# Designing a minibinder against an Actinomycetes glutaredoxin domain

The target, a glutaredoxin domain-containing protein from Actinomycetes: MVAPRMRTVPVAIYGHRWCGITQLIRRALDRAGIGYDYVDLDEHPSVYSRLEALTSGRLRTPVVHIDGEWLMEPSLRQVQAVLARHGVRL

The starting design, a 91-residue minibinder: DKKFTEEELFEIVDIILDAFLLLAELNPDLIDEYEGQFKDFSNTLASYKKKRTDRDTTRNFIERFLENTRSLFLDGDDYDDYLEKIEKILQ

Modelled complex:
């Protein structure tokens, strides 16, 4: 977490530890000093089951949630674009 | 050791990700290509971990990936730094 910010955009990532896109998104956020919650779906099967239910079995991971916007299997470019709309730059 | 530890593999991945993210800053139009190459690399590593692939086989795969990414670097010194960091772990 970057200590000097008064407010941050809430970011959560739901994914698998050995998923390349999950690793890429997390590293990009870490390098930019952007805080996020990470939920490892291999360690939290109840969360995985709920995401499957909410997507009617069409879940594609990682799932990235940015201040009310839900992204399913996004590219880094898509994550950058959503963050930019919320005033956060990668 | 007969296998890389998870910590060693994640350290290698972090170095590759740092390099690719810096390259994407220099060449934003290529970010999807860098992402695609990393996705393929990471999928193979995940498979090797699941199969408990030995250290030599894993090292050879990583070294081939490093060689195949050489052309992405505009500056040979930047490539040499990237290579040196990873080679220390591969020993």
């Amino acid at each position: 977490m970057v200590a000097p910010r008064m407010r941050t955009v809430p970011v959560a990532i739901y994914g698998h530890r050995w998923c390349g896109i999950t690793q890429l998104i997390r590293r990009a956020l870490d390098r930019a000093g952007i805080g996020y919650d990470y939920v490892d779906l291999d360690e939290h099967p109840s969360v995985y089951s709920r995401l499957e239910a909410l997507t009617s079995g069409r879940l594609r991971t990682p799932v990235v949630h940015i201040d009310g916007e839900w992204l399913m299997e996004p590219s880094l470019r898509q994550v950058q674009a959503v963050l930019a709309r919320h005033g956060v730059r990668l | 050791d007969k296998k890389f530890t998870e910590e060693e593999l994640f350290e290698i991945v972090d170095i590759i990700l740092d390099a690719f993210l810096l390259l994407a800053e220099l060449n934003p139009d290529l970010i999807d290509e860098y992402e695609g190459q990393f996705k393929d690399f990471s999928n193979t590593l995940a498979s090797y971990k699941k199969k408990r692939t030995d250290r030599d086989t894993t090292r050879n795969f990583i070294e081939r990936f490093l060689e195949n990414t050489r052309s992405l670097f505009l500056d040979g010194d930047d490539y040499d730094d990237y290579l040196e960091k990873i080679e220390k772990i591969l020993q």

The site ran along a target helix bearing G20, I21, Q23, L24, R27, A28 and R31, flanked by a loop with R17 and W18 and by the stretch from E73 to R77. The binder met it with two helices, the first carrying positions 6 to 22 of the interface and the second 31 to 49. All structures and binding effects here came from calculation, not experiment.

Each mutant was built on the best design so far, the incumbent, and compared with it. Substitutions always refer to the binder.

1. L9F, E35D and F38Y together brought a large predicted loss. Binder E35 had lain against the target's I21, L24 and S75 and hydrogen-bonded to the backbone of L76, whereas the shorter D35 only grazed S75. Y38 kept the contact with target L24 but lost G20, and F9 still met W18. The shortened reach at 35 was a plausible cause, though not an isolated one.

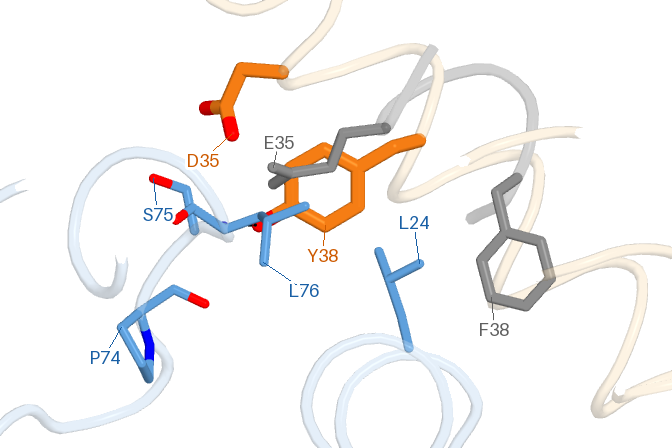
E35D and F38Y near target L24, P74, S75 and L76, with the old binder laid onto the new pose, old side chains gray, new ones orange and target residues blue. The close-ups each come from a single predicted structure, whose polar contacts are dashed; the description keeps to bonds found in a majority of the models.

2. F38N was strongly disfavored by the calculation. The phenylalanine, on the second helix, had covered target G20 and L24, and with asparagine the binder could not be placed reliably. Glycine leaves a helix backbone exposed, and a small polar amide probably made a poor cover for it.

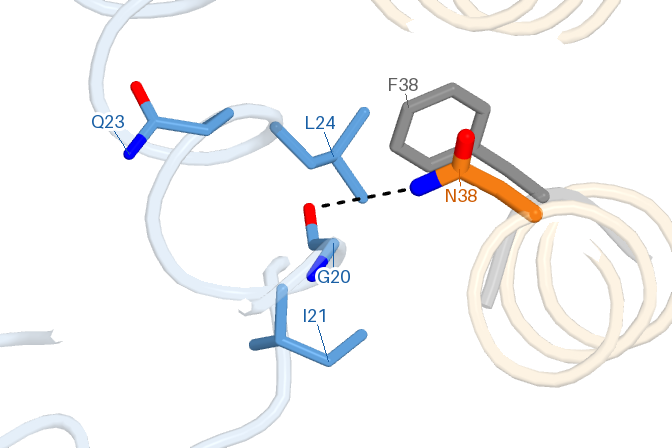
F38N beside target G20, I21, Q23 and L24.

3. With D32H and E35N, predicted affinity fell steeply. Histidine removed the negative charge that had paired with target R77, and asparagine shortened the side chain that had reached the L76 backbone. No dependable complex emerged to separate the two effects.

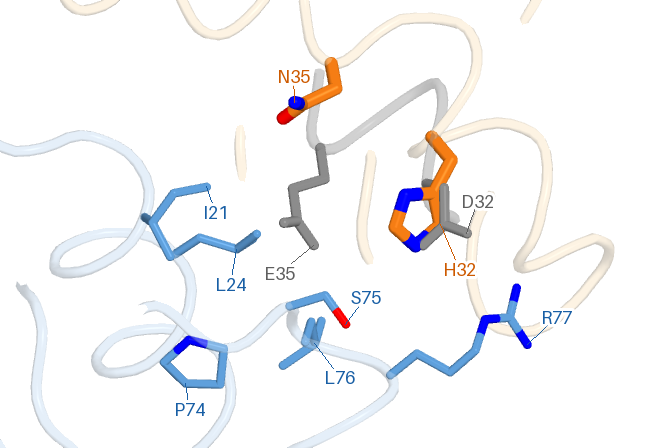
D32H and E35N overlaid on the earlier pose, near target I21, L24, S75, L76 and R77.

4. D18M with A46I made the modelled interaction much weaker. Binder D18 had formed salt bridges with target R27 and R31, which neutral methionine cannot do, while isoleucine added bulk where A46 had just brushed W18. The mutant's placement was uncertain.

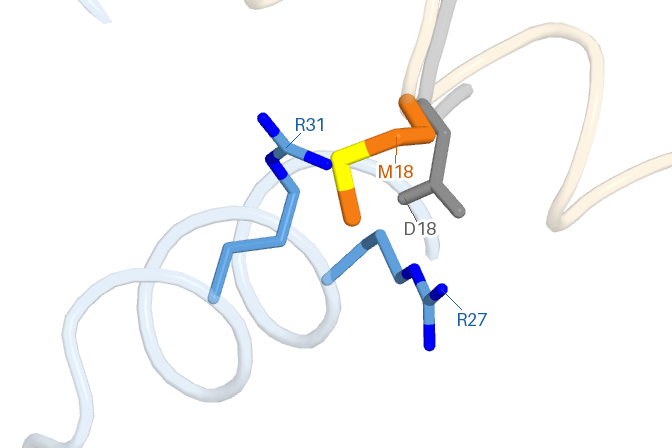
D18M overlaid on the earlier pose, facing target R27 and R31.

5. Computed binding dropped sharply for D18L, L22F and E35P, with no trustworthy arrangement of the two chains. The mutant gave up the acid facing target R27 and R31, enlarged the residue touching R31, and put proline, which tends to break helices, inside the second helix. Any of these could have hurt.

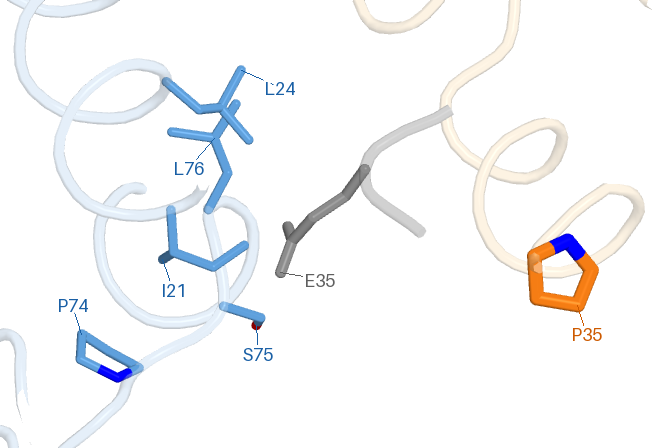
E35P overlaid on the earlier pose, near target I21, L24, P74, S75 and L76.

6. E35Q alone produced a large predicted loss. Glutamine has the reach of glutamate without its charge, and could in principle still hydrogen-bond to the target's L76 backbone. Yet the binding mode became unclear, leaving no contacts to explain the drop.

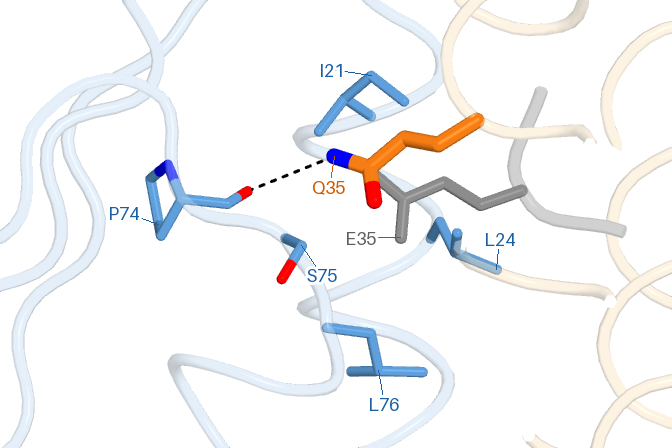
E35Q beside target I21, L24, P74, S75 and L76.

7. The calculation heavily disfavored F10M, E35L and F38Y. Leucine could not make the side-chain hydrogen bond of E35, tyrosine added a hydroxyl near target G20 and L24, and methionine replaced the ring that had rested on R17 and W18. Without a reliable pose, none could be singled out.

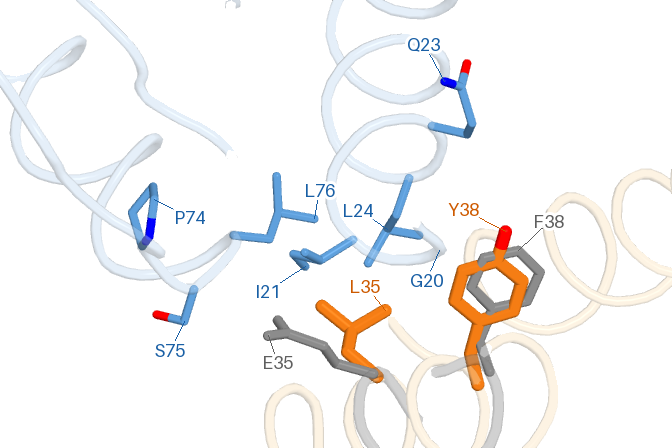
E35L and F38Y near target G20, I21, L24, S75 and L76.

8. F10R lowered predicted affinity. The arginine, on the first helix, found a hydrogen bond to target Q23 but abandoned R17 and W18, and binder L22 slipped off R31. The new polar contact apparently did not repay the loss of nonpolar cover on the tryptophan.

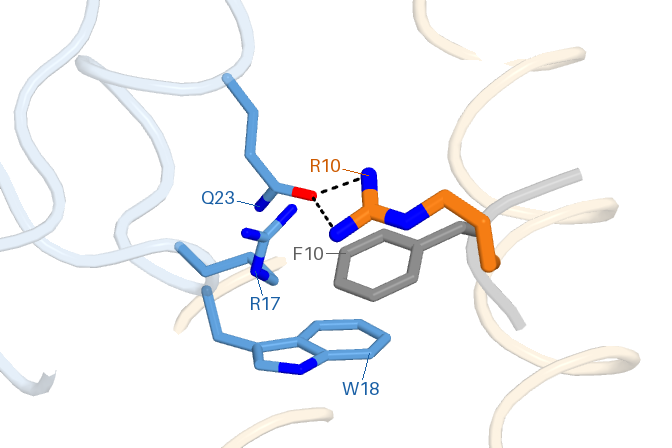
F10R among target R17, W18 and Q23.

9. F10M with L22V left computed binding about level. Methionine stayed on target W18 while losing R17, valine scarcely reached R31, and binder S42 lost its hydrogen bond to the G20 backbone. These contacts seemed dispensable here, but the starting design remained the incumbent.

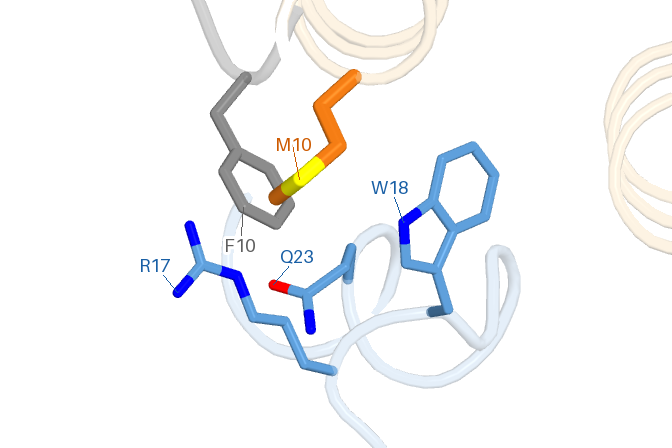
F10M among target R17, W18 and Q23.

10. A large predicted loss followed L9S and K39G. Binder L9 had touched target W18, and K39 had lain against I21 while pairing with E73. Both substitutions stripped away nonpolar surface, and glycine may also have loosened the helix. The model found no convincing placement.

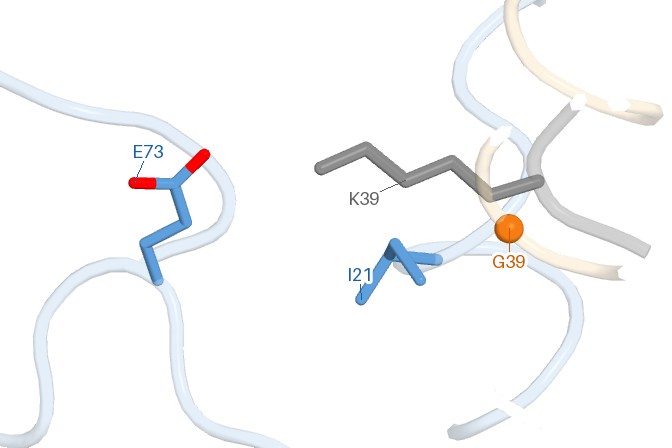
K39G near target I21 and E73.

11. For K39Y, the modelled interaction got weaker. Tyrosine kept the contact with target I21 but not the salt bridge to E73, and binder L22 lost touch with R31. The contacts did not show whether the missing charge or the bulky ring mattered more.

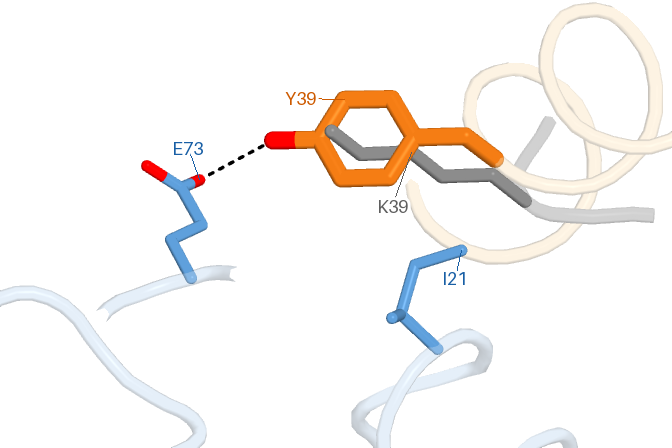
K39Y near target I21 and E73.

12. A46N sent computed binding far down, and the pose became uncertain. The alanine had made only glancing contact with target W18, so lost contacts explained little. There may have been no room for a larger side chain, and asparagine also suits a helix less well.

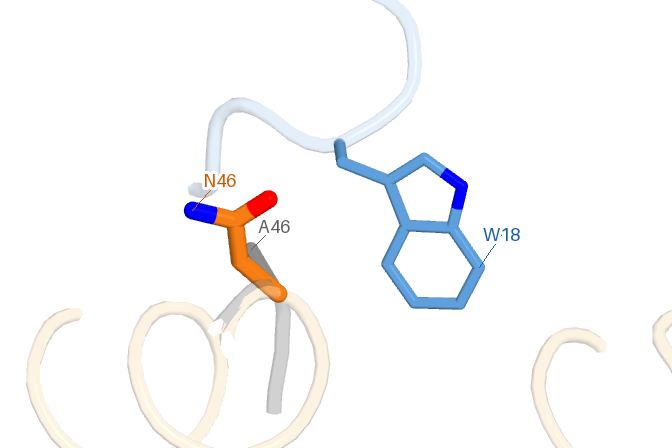
A46N overlaid on the earlier pose, next to target W18.

13. L9I, D14G and E35Q together gave a predicted gain and became the incumbent. Q35 kept the contacts with target I21, L24, S75 and the L76 backbone, and added a hydrogen bond to the P74 backbone, as an amide that both donates and accepts can do. I9 stayed on W18, G14 largely withdrew from R27, and the links from binder L22 to R31 and S42 to G20 lapsed. Since E35Q alone had brought a large predicted loss, the benefit evidently depended on one or both of its companions.

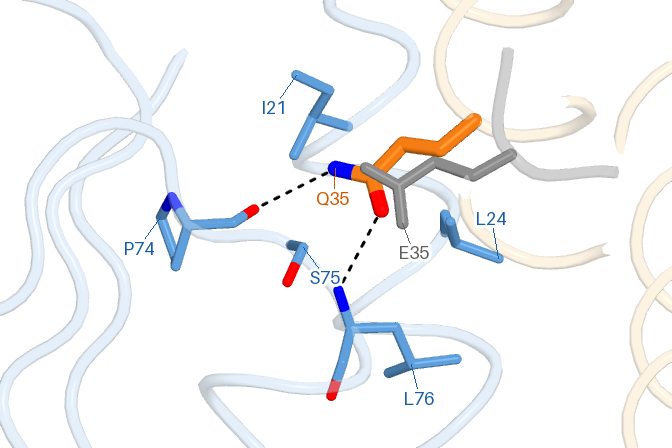
E35Q with target I21, L24, P74, S75 and L76.

14. Predicted affinity fell a long way with F10Y and K39R. Both looked conservative, adding a hydroxyl to the ring against target R17 and W18 and retaining the positive charge near E73. No reliable complex was modelled, so the cause stayed open.

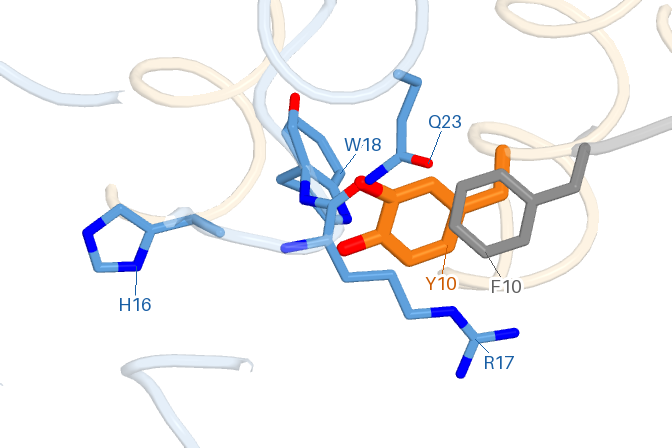
F10Y near target H16, R17, W18 and Q23.

15. L17N, L21I and S42E were strongly disfavored by the calculation, which could not settle the binder in place. The binder's two leucines had spanned target Q23, L24, R27, A28 and R31. Making one polar and branching the other nearer its backbone probably disturbed this central patch, though the new charge at 42, near W18 and G20, may have contributed.

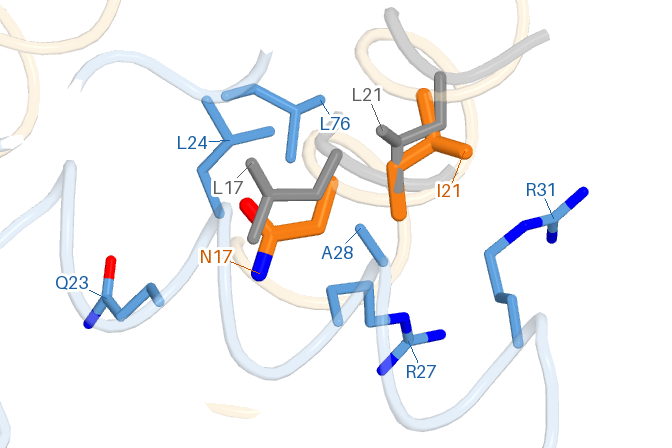
L17N and L21I overlaid on the earlier pose, facing target Q23, L24, R27, A28, R31 and L76.

16. V13T raised predicted affinity and was carried forward. Valine had hardly met target Q23, whereas threonine, similar in shape but with a hydroxyl, hydrogen-bonded to it, a likely source of the gain. Binder F10 also came against Q23 and D18 nestled against R31, while the salt bridge from D32 to target R77 was lost.

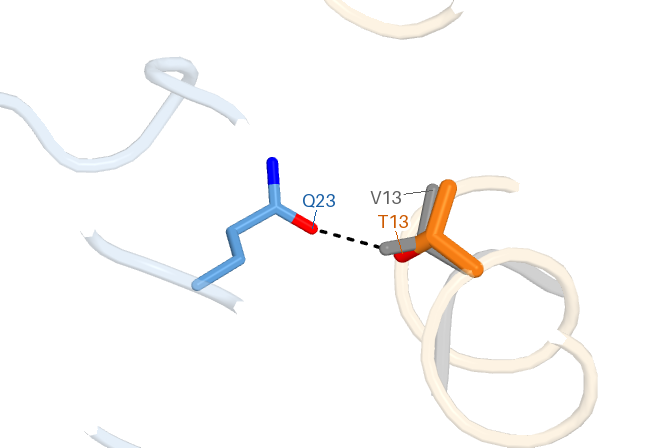
V13T beside target Q23.

17. With L17M, A46L and K49I, the modelled interaction became much weaker. M17 still met target Q23, L24 and R27, and L46 and I49 both still met W18. Elsewhere, binder T13 lost its hydrogen bond to Q23, and D18 and I31 lost close contact with R31 and R77 respectively. Extra bulk may have nudged the binder out of position, but that was only a guess.

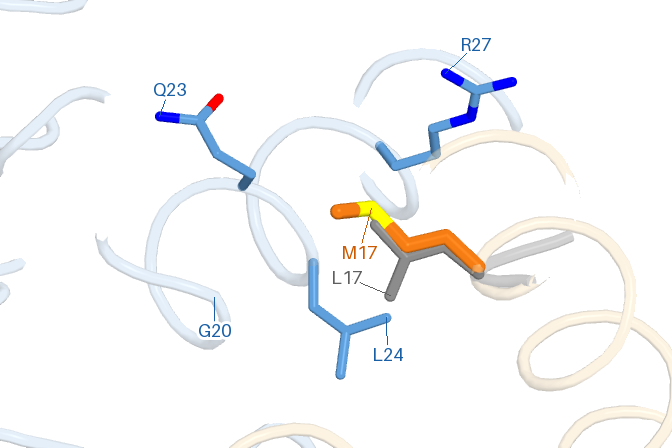
L17M near target G20, Q23, L24 and R27.

18. Computed binding went up with K39E and S42M, making this mutant the incumbent. Methionine lay against target W18 and G20, which serine had only skimmed, and binder L45 joined it on W18. E39 kept I21 but gave up the salt bridge to E73. Binder D32 paired with R77 again, while the hydrogen bonds from T13 to Q23 and Q35 to P74 disappeared, as did the snug fit of D18 against R31. Fuller cover of the tryptophan was a plausible reason for the gain, though neither substitution was tried alone.

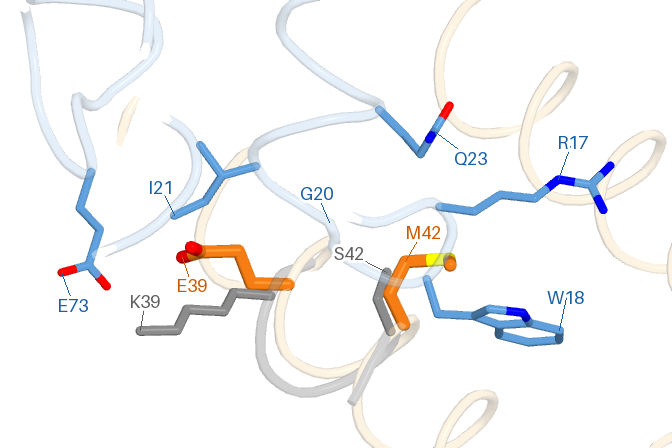
K39E and S42M near target R17, W18, G20, I21, Q23 and E73.

19. F38L caused a large predicted loss. In the incumbent the ring had sat over target G20, and leucine touched L24 instead. New hydrogen bonds from binder E39 to the G20 and I21 backbone, and a contact between Q35 and I21, did not compensate. Nonpolar character alone seemed insufficient here.

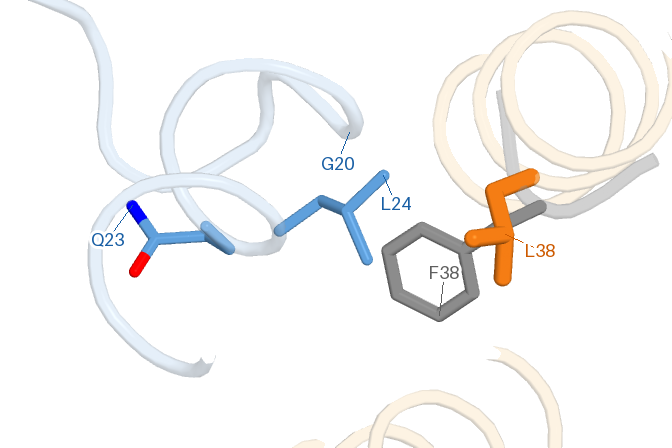
F38L beside target G20, Q23 and L24.

The best design was mutant 18, carrying L9I, V13T, D14G, E35Q, K39E and S42M. Its predicted binding was far better than the start's, and its interface was modelled with confidence.

Its sequence: DKKFTEEEIFEITGIILDAFLLLAELNPDLIDEYQGQFEDFMNTLASYKKKRTDRDTTRNFIERFLENTRSLFLDGDDYDDYLEKIEKILQ

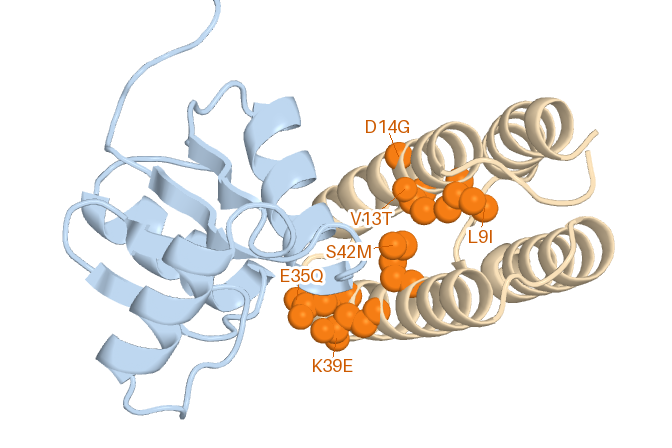
The final complex, with the target pale blue, the binder pale orange and the side chains that differ from the start as orange spheres.

For this target, the predictions favored nonpolar cover of W18, chiefly from binder I9, F10, M42 and L45, with methionine tolerated at 10 in one pairing and arginine disfavored. They favored a small alanine at 46 and phenylalanine at 38, over target G20. Every mutant that replaced either showed a large predicted loss.

At the center, the best design kept L17 and L21 against the target's L24 and R27, and kept acids facing its arginines: E6 for R17, D18 for R27 and R31, and D32 for R77. Support for these was indirect, since none was changed alone. Position 35 appeared to need a long polar side chain reaching the L76 backbone, with glutamine favored only alongside L9I and D14G. Threonine was preferred to valine at 13, near target Q23, and the salt bridge to E73 was dispensable when E39 came with M42.

The predictions argued against shortening 35, adding bulk at 46, putting tyrosine at 39, and trading away the ring at 38, even for a mutant with new hydrogen bonds nearby.